# Nanobody variants against a bacterial group 1 truncated hemoglobin

Target, group 1 truncated hemoglobin: MSKLFEKIGGRDAVNAAVDVFYNRVLADTRIKHFFEGIDMAAQRRKQIMFLTYAFGGPNTYDGKGMREAHEALVAQGLSDEHFDAVVENLGATLQELGVADELIQEAAAIAESTRLDVLLK

Starting nanobody (VHH): EVQLVESGGGLVQPGGSLRLSCAASGFILRLYVMSWVRQAPGKGLEWIGRIRLGGTTNYNPSLKSLVTISRDNSKNTLYLQMNSLRAEDTATYYCARDTYTDPSAFDIWGQGTTVTVSS

The site was mostly helical and rich in acidic residues, including target Asp84, Glu88, Asp101 and Glu112, alongside nonpolar Val87, Ala92, Ile104 and Ala109. Numbering is sequential along each chain and follows no antibody scheme.

All structures and outcomes here were computed, and none was measured in an assay. Each design added nanobody mutations to the baseline, the best design up to that point, and was compared with it.

## R30Y and T101D

Predicted binding placed R30Y with T101D far below the baseline. Binder Arg30 had formed a salt bridge with target Glu112, and binder Thr101 had rested against target Ala92 and Gln95. No reliable complex emerged. Removing a positive charge and adding a negative one probably suited this acidic surface poorly.

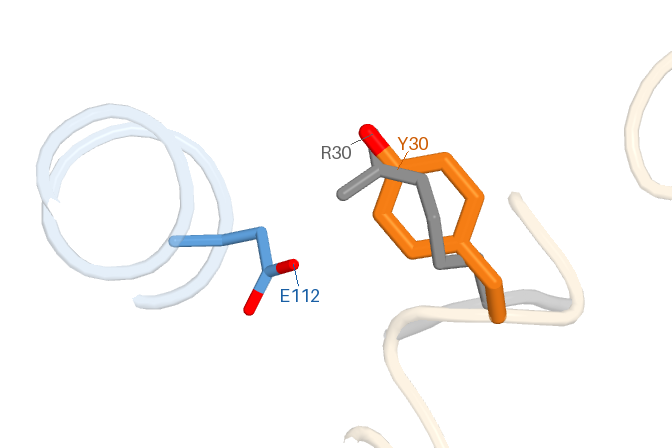
R30Y overlaid on the baseline pose near target Glu112, with the old side chain gray, the new one orange and target residues blue. Here and below, any dashes link polar atoms that lie close in one sampled model; only those that persist from model to model count as bonds in the text.

## V33Y and L53S

The V33Y/L53S variant showed much poorer predicted binding. Binder Val33 and Leu53 had packed against target Glu88 and Val87, respectively. The variant could not be placed with confidence, so crowding by tyrosine and lost nonpolar contact with serine remained only possibilities.

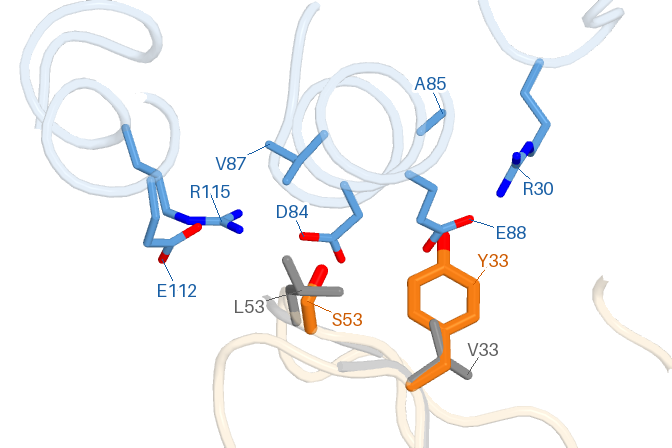
V33Y and L53S overlaid on the baseline pose near target Val87 and Glu88.

## F27L and L53Y

Introduced together, F27L and L53Y were a large setback for predicted binding. Binder Phe27 had only grazed target Gln105, while binder Leu53 had met target Val87. The new binding geometry was uncertain; tyrosine may have been too bulky for the leucine's place.

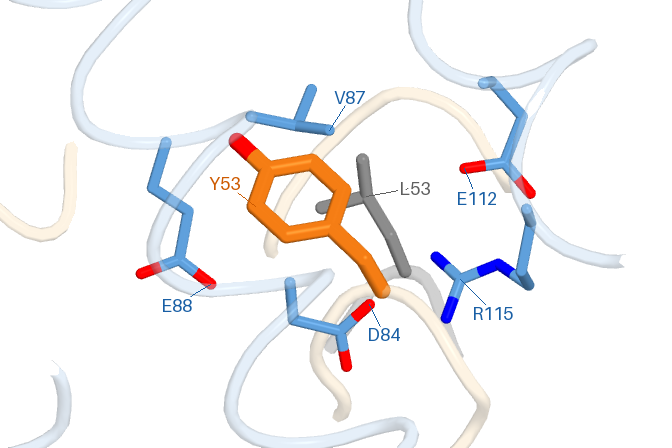
L53Y overlaid on the baseline pose near target Asp84 and Val87.

## L31F and G55E

The prediction ranked L31F with G55E far below the baseline. Binder Leu31 had lain against target Gln105, Ala109 and Glu112, and binder Gly55 had brushed target Asp84. No dependable pose resulted, though a glutamate near that aspartate could plausibly have been repelled.

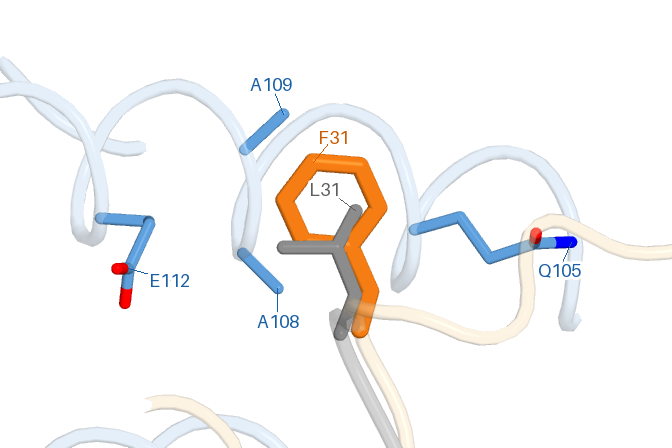
L31F beside target Gln105, Ala109 and Glu112.

## G54S and Y100W

The G54S/Y100W variant showed much better predicted binding and became the baseline. Binder Ser54 kept glycine's backbone hydrogen bond to target Asp84, added a side-chain bond to it, and packed against target Asp80. Binder Trp100 covered the same target residues as tyrosine: Glu88, Gly91, Ala92, Gln95 and Ile104. Its broader ring may have better filled the space over the small glycine and alanine.

Binder Tyr32 also gained packing and a hydrogen bond with target Asp101. Against that, binder positions 100 and 101 lost their backbone hydrogen bonds to target Gln95, and binder Arg30 lost its salt bridge. Neither mutation could be credited alone.

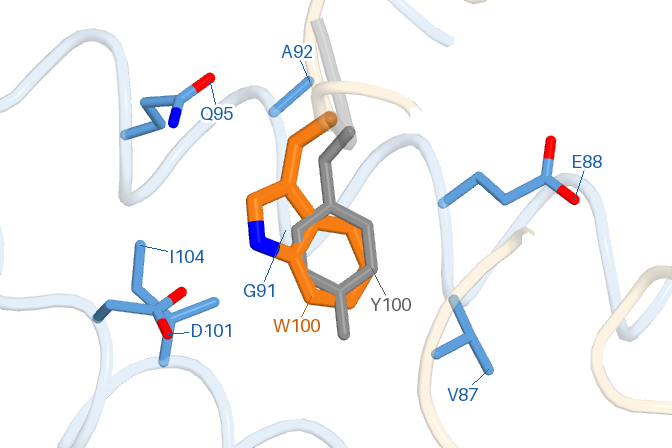
Y100W beside target Gly91, Ala92, Gln95 and Ile104.

## L31Y and T56N

Added to this baseline, L31Y and T56N improved predicted binding and were carried forward. Binder Tyr31 retained leucine's packing against target Gln105, Ala109 and Glu112. Binder Asn56 lightly touched target Asp80, Glu81 and Asp84, where threonine had reached only Asp84. The salt bridge from binder Arg30 to target Glu112 returned. A ring with a polar tip may have suited this partly polar patch, but the mutations' contributions were not separated.

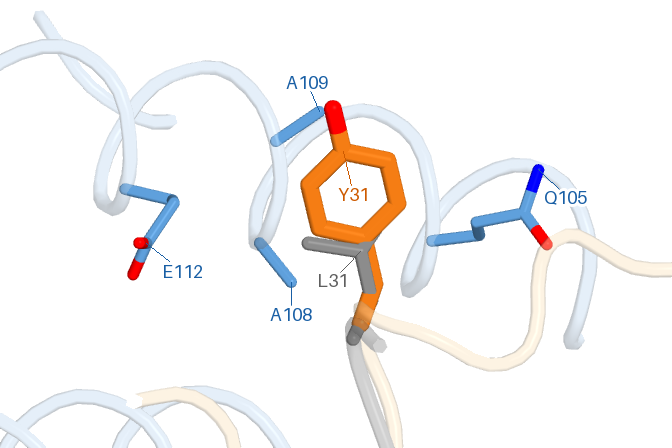
L31Y beside target Gln105, Ala109 and Glu112.

## I28S and Y32A

Modelling put I28S with Y32A far below the baseline. Binder Ser28 only skimmed target Gln105, where isoleucine had packed and made a backbone hydrogen bond. Binder Ala32 lost tyrosine's hold on target Asp101 and Gln105. Binder Arg30, Tyr31 and Trp100 also lost contacts, suggesting that the smaller side chains loosened the wider interface.

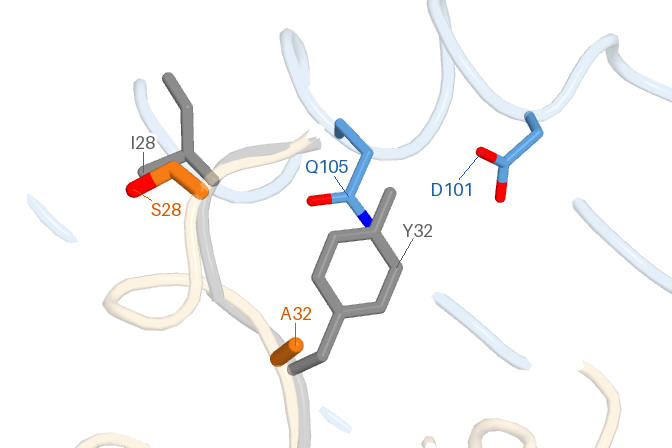
I28S and Y32A near target Asp101 and Gln105.

## S54K and R97G

The S54K/R97G variant was predicted to bind much more poorly. It removed the binder's Ser54 hydroxyl, which had bonded to target Asp84, and its Arg97 side chain, which had formed a salt bridge with target Asp101. Lysine might have complemented the nearby acids, but no trustworthy pose was available to show this.

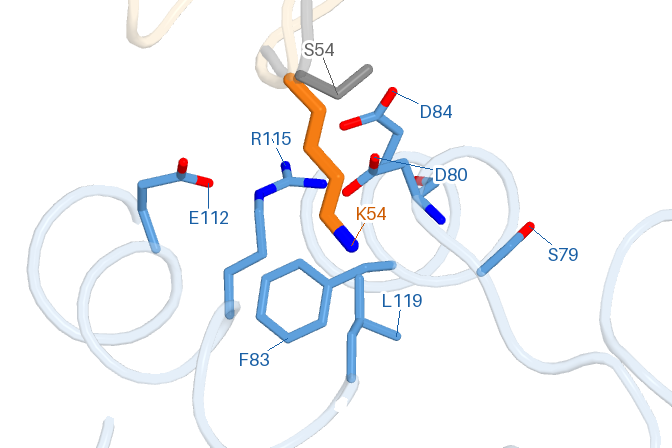
S54K overlaid on the baseline pose near target Asp80 and Asp84.

## I28V and Y31A

In combination, I28V and Y31A were a major setback for computed binding. Binder Ile28 and Tyr31 had both leaned on target Gln105, with the tyrosine also covering Ala109 and Glu112. The complex was unresolved, but shortening both side chains probably removed useful packing.

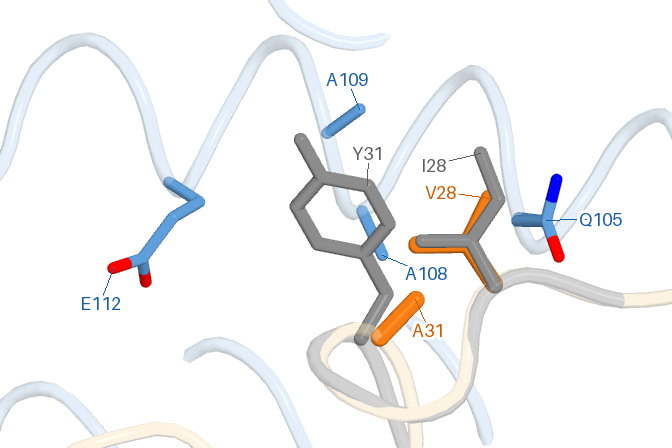
I28V and Y31A overlaid on the baseline pose near target Gln105 and Ala109.

## Y31W and L53I

Predicted binding for Y31W with L53I fell far below the baseline. Binder Tyr31 had fitted against target Gln105, Ala109 and Glu112, and binder Leu53 against target Val87. New contacts could not be assigned reliably. The larger ring or isoleucine's branching near the backbone may have spoiled the fit.

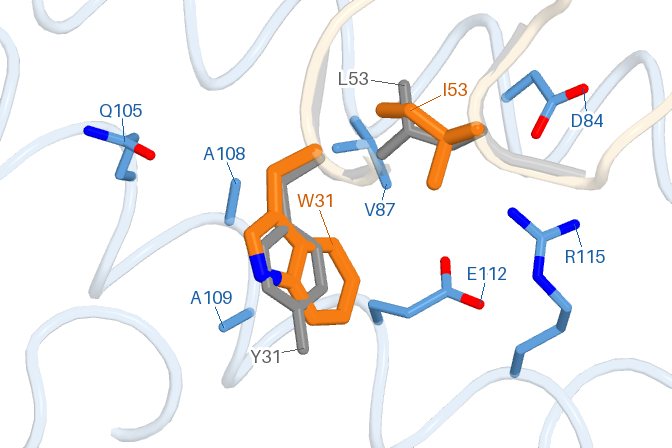
Y31W and L53I near target Val87, Gln105 and Glu112.

## N56H and T101H

The N56H/T101H variant showed much weaker modelled binding. Binder His56 kept only a glancing contact with target Asp80. Binder His101 exchanged threonine's packing on target Ala92 and Gln95 for a hydrogen bond to Gln95, and binder Arg52 gained one to the backbone of target Glu81. The added bonds apparently did not repay the lost contacts.

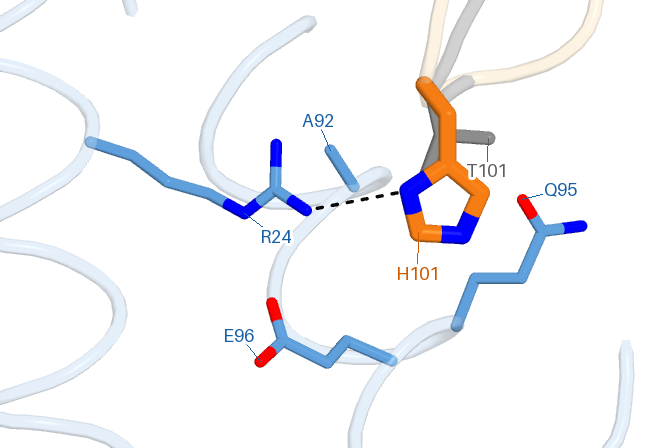
T101H beside target Ala92 and Gln95.

## Y31F and S54G

Introduced into the baseline, Y31F and S54G sharply reduced predicted binding. Binder Phe31 kept tyrosine's packing partners. Binder Gly54 kept the backbone bond to target Asp84 but lost serine's side-chain bond and its contact with target Asp80. This pointed to the serine hydroxyl, although a role for the tyrosine hydroxyl was not excluded.

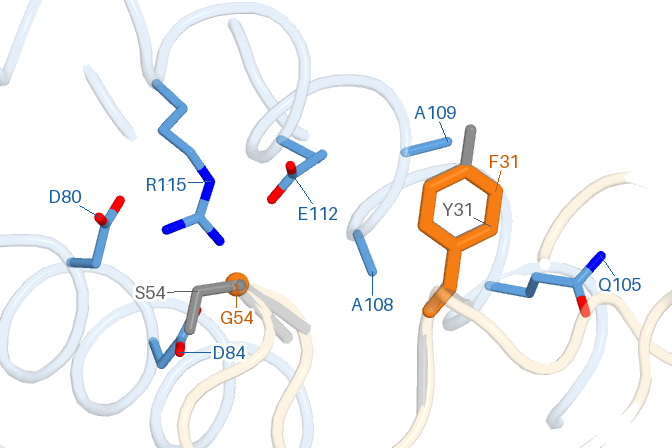
Y31F and S54G near target Asp80, Asp84, Gln105 and Glu112.

## R97N and D107T

The calculation placed R97N with D107T far below the baseline. Binder Arg97 had paired with target Asp101, whereas binder Asp107 had scarcely reached target Gln95. No convincing pose was found. Neutral asparagine could not replace the salt bridge, which offered a likely explanation.

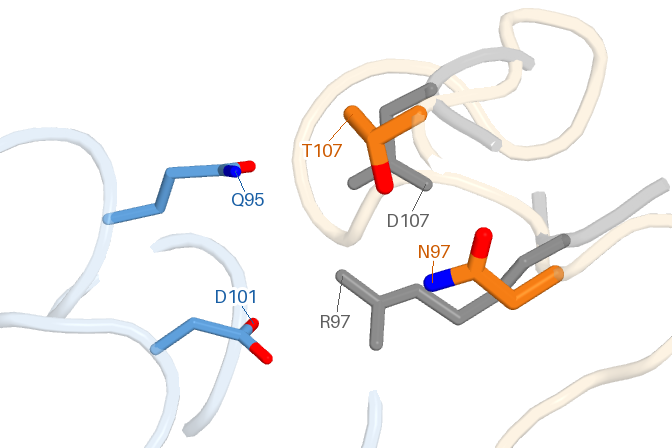
R97N and D107T near target Gln95 and Asp101.

## Y32L and R97S

The Y32L/R97S variant showed far poorer predicted binding. Binder Leu32 still met target Gln105 but could not hydrogen-bond to target Asp101, and binder Ser97 made no stable contact in place of the salt bridge. Binder Ile28 and Tyr31 also lost their grip on Gln105. New contacts from binder Arg52 and Trp100 apparently failed to compensate.

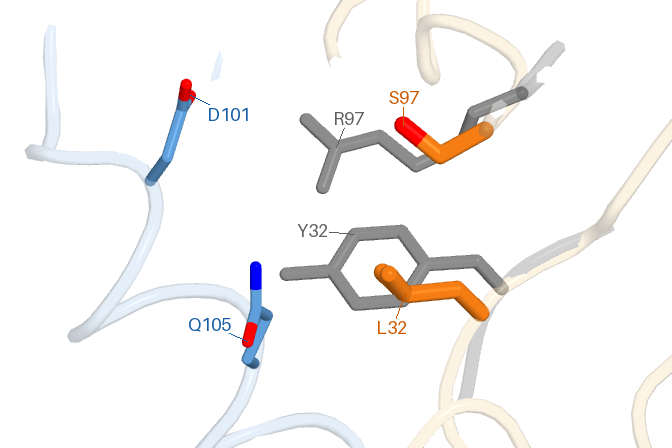
Y32L and R97S near target Asp101 and Gln105.

## Y31L and W100P

Together, Y31L and W100P were a large setback for modelled binding. The variant had no well-defined pose. Leucine at binder position 31 had earlier met the same target residues as tyrosine, so suspicion fell more on proline, which removed the ring over target Gly91 and Ala92 and could have distorted CDR3.

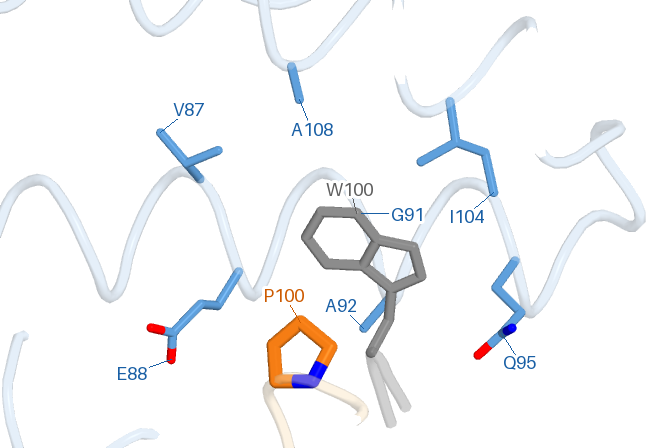
W100P overlaid on the baseline pose near target Gly91, Ala92 and Ile104.

## L53Y and R97H

The prediction put L53Y with R97H far below the baseline. Binder Leu53 had contacted target Val87, and binder Arg97 target Asp101; their replacements could not be positioned reliably. Histidine, shorter and mostly neutral, was probably a poor substitute for arginine, and tyrosine may have added crowding.

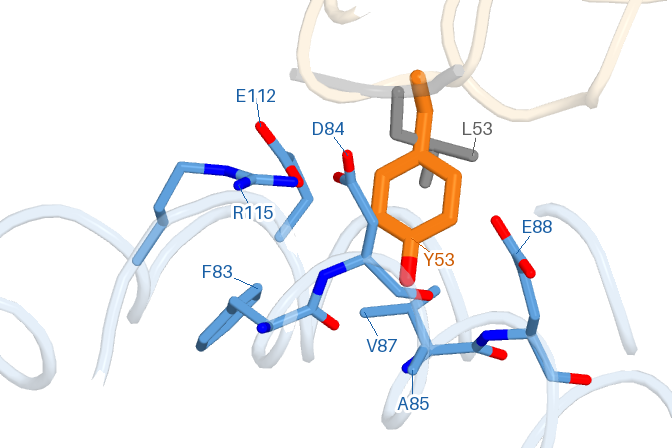
L53Y overlaid on the baseline pose near target Asp84, Val87 and Glu88.

## Y32F and N56T

The Y32F/N56T variant showed much poorer computed binding. Binder Phe32 still packed against target Gln105 but lacked the hydroxyl that had bonded to target Asp101. Binder Thr56 grazed only target Asp84, while binder Arg52 gained a bond to the backbone of target Glu81. The missing hydroxyl was a plausible cause, though the return to threonine may have contributed.

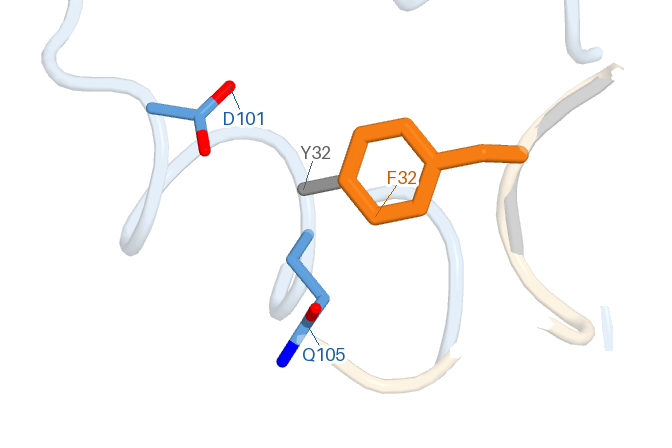
Y32F beside target Asp101 and Gln105.

## Y31L and W100L

Made in the baseline, Y31L and W100L greatly lowered predicted binding. Both binder rings had packed against the target's helices, and no credible arrangement emerged without them. Leucine kept position 100 hydrophobic but was perhaps too small to span target Glu88, Gln95 and Ile104.

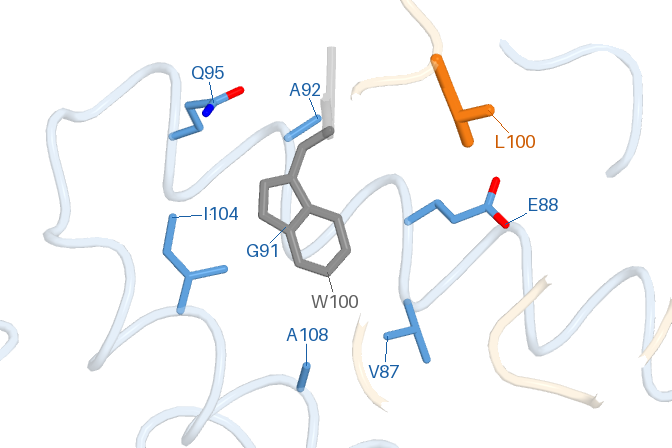
W100L overlaid on the baseline pose near target Glu88, Gln95 and Ile104.

## L53G and R97H

Modelled binding placed L53G with R97H far below the baseline. Glycine removed the binder side chain that had met target Val87, and histidine replaced the arginine paired with target Asp101. The pose was uncertain, and either loss could have accounted for the result.

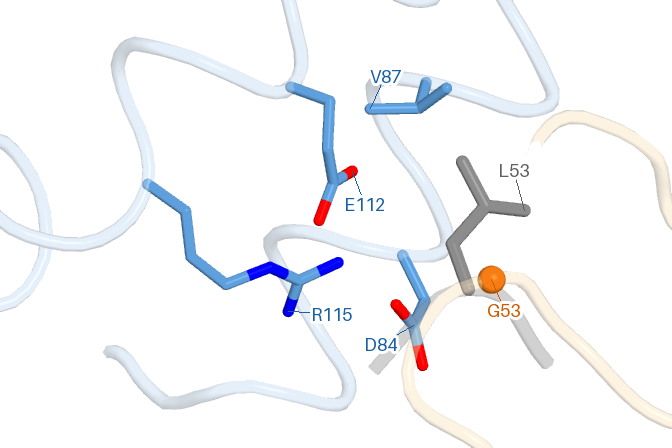
L53G near target Asp84 and Val87.

## The final design and what the target favored

The best design carried L31Y, G54S, T56N and Y100W. Its predicted binding was far better than the start's, and its interface was modelled with confidence.

Final nanobody: EVQLVESGGGLVQPGGSLRLSCAASGFILRYYVMSWVRQAPGKGLEWIGRIRLSGNTNYNPSLKSLVTISRDNSKNTLYLQMNSLRAEDTATYYCARDTWTDPSAFDIWGQGTTVTVSS

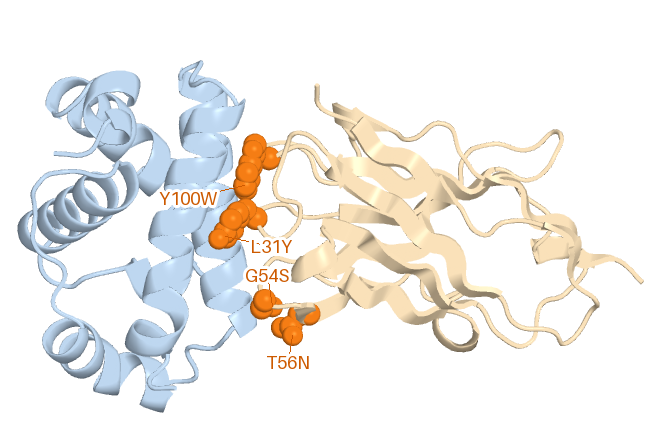
The final complex, with the target pale blue, the binder pale orange and side chains that differ from the start as orange spheres.

Because mutations came in pairs, preferences at single positions remained inferences. The predictions favored broad aromatic packing, with binder Trp100 over target Gly91, Ala92 and Ile104, and binder Tyr31 along target Gln105, Ala109 and Glu112. Binder Ile28, Leu53 and Thr101 added packing against target Gln105, Val87 and Ala92, respectively.

They also favored hydroxyls and positive charges facing the target's acids: binder Ser54 at Asp84, binder Tyr32 and Arg97 at Asp101, and binder Arg30 at Glu112. Binder Arg52 paired with target Glu88 but was never varied. The predictions argued against adding acidic residues at the interface, removing the partners of Asp101, shrinking the rings at binder positions 31 and 100, or changing the size or shape of binder Leu53.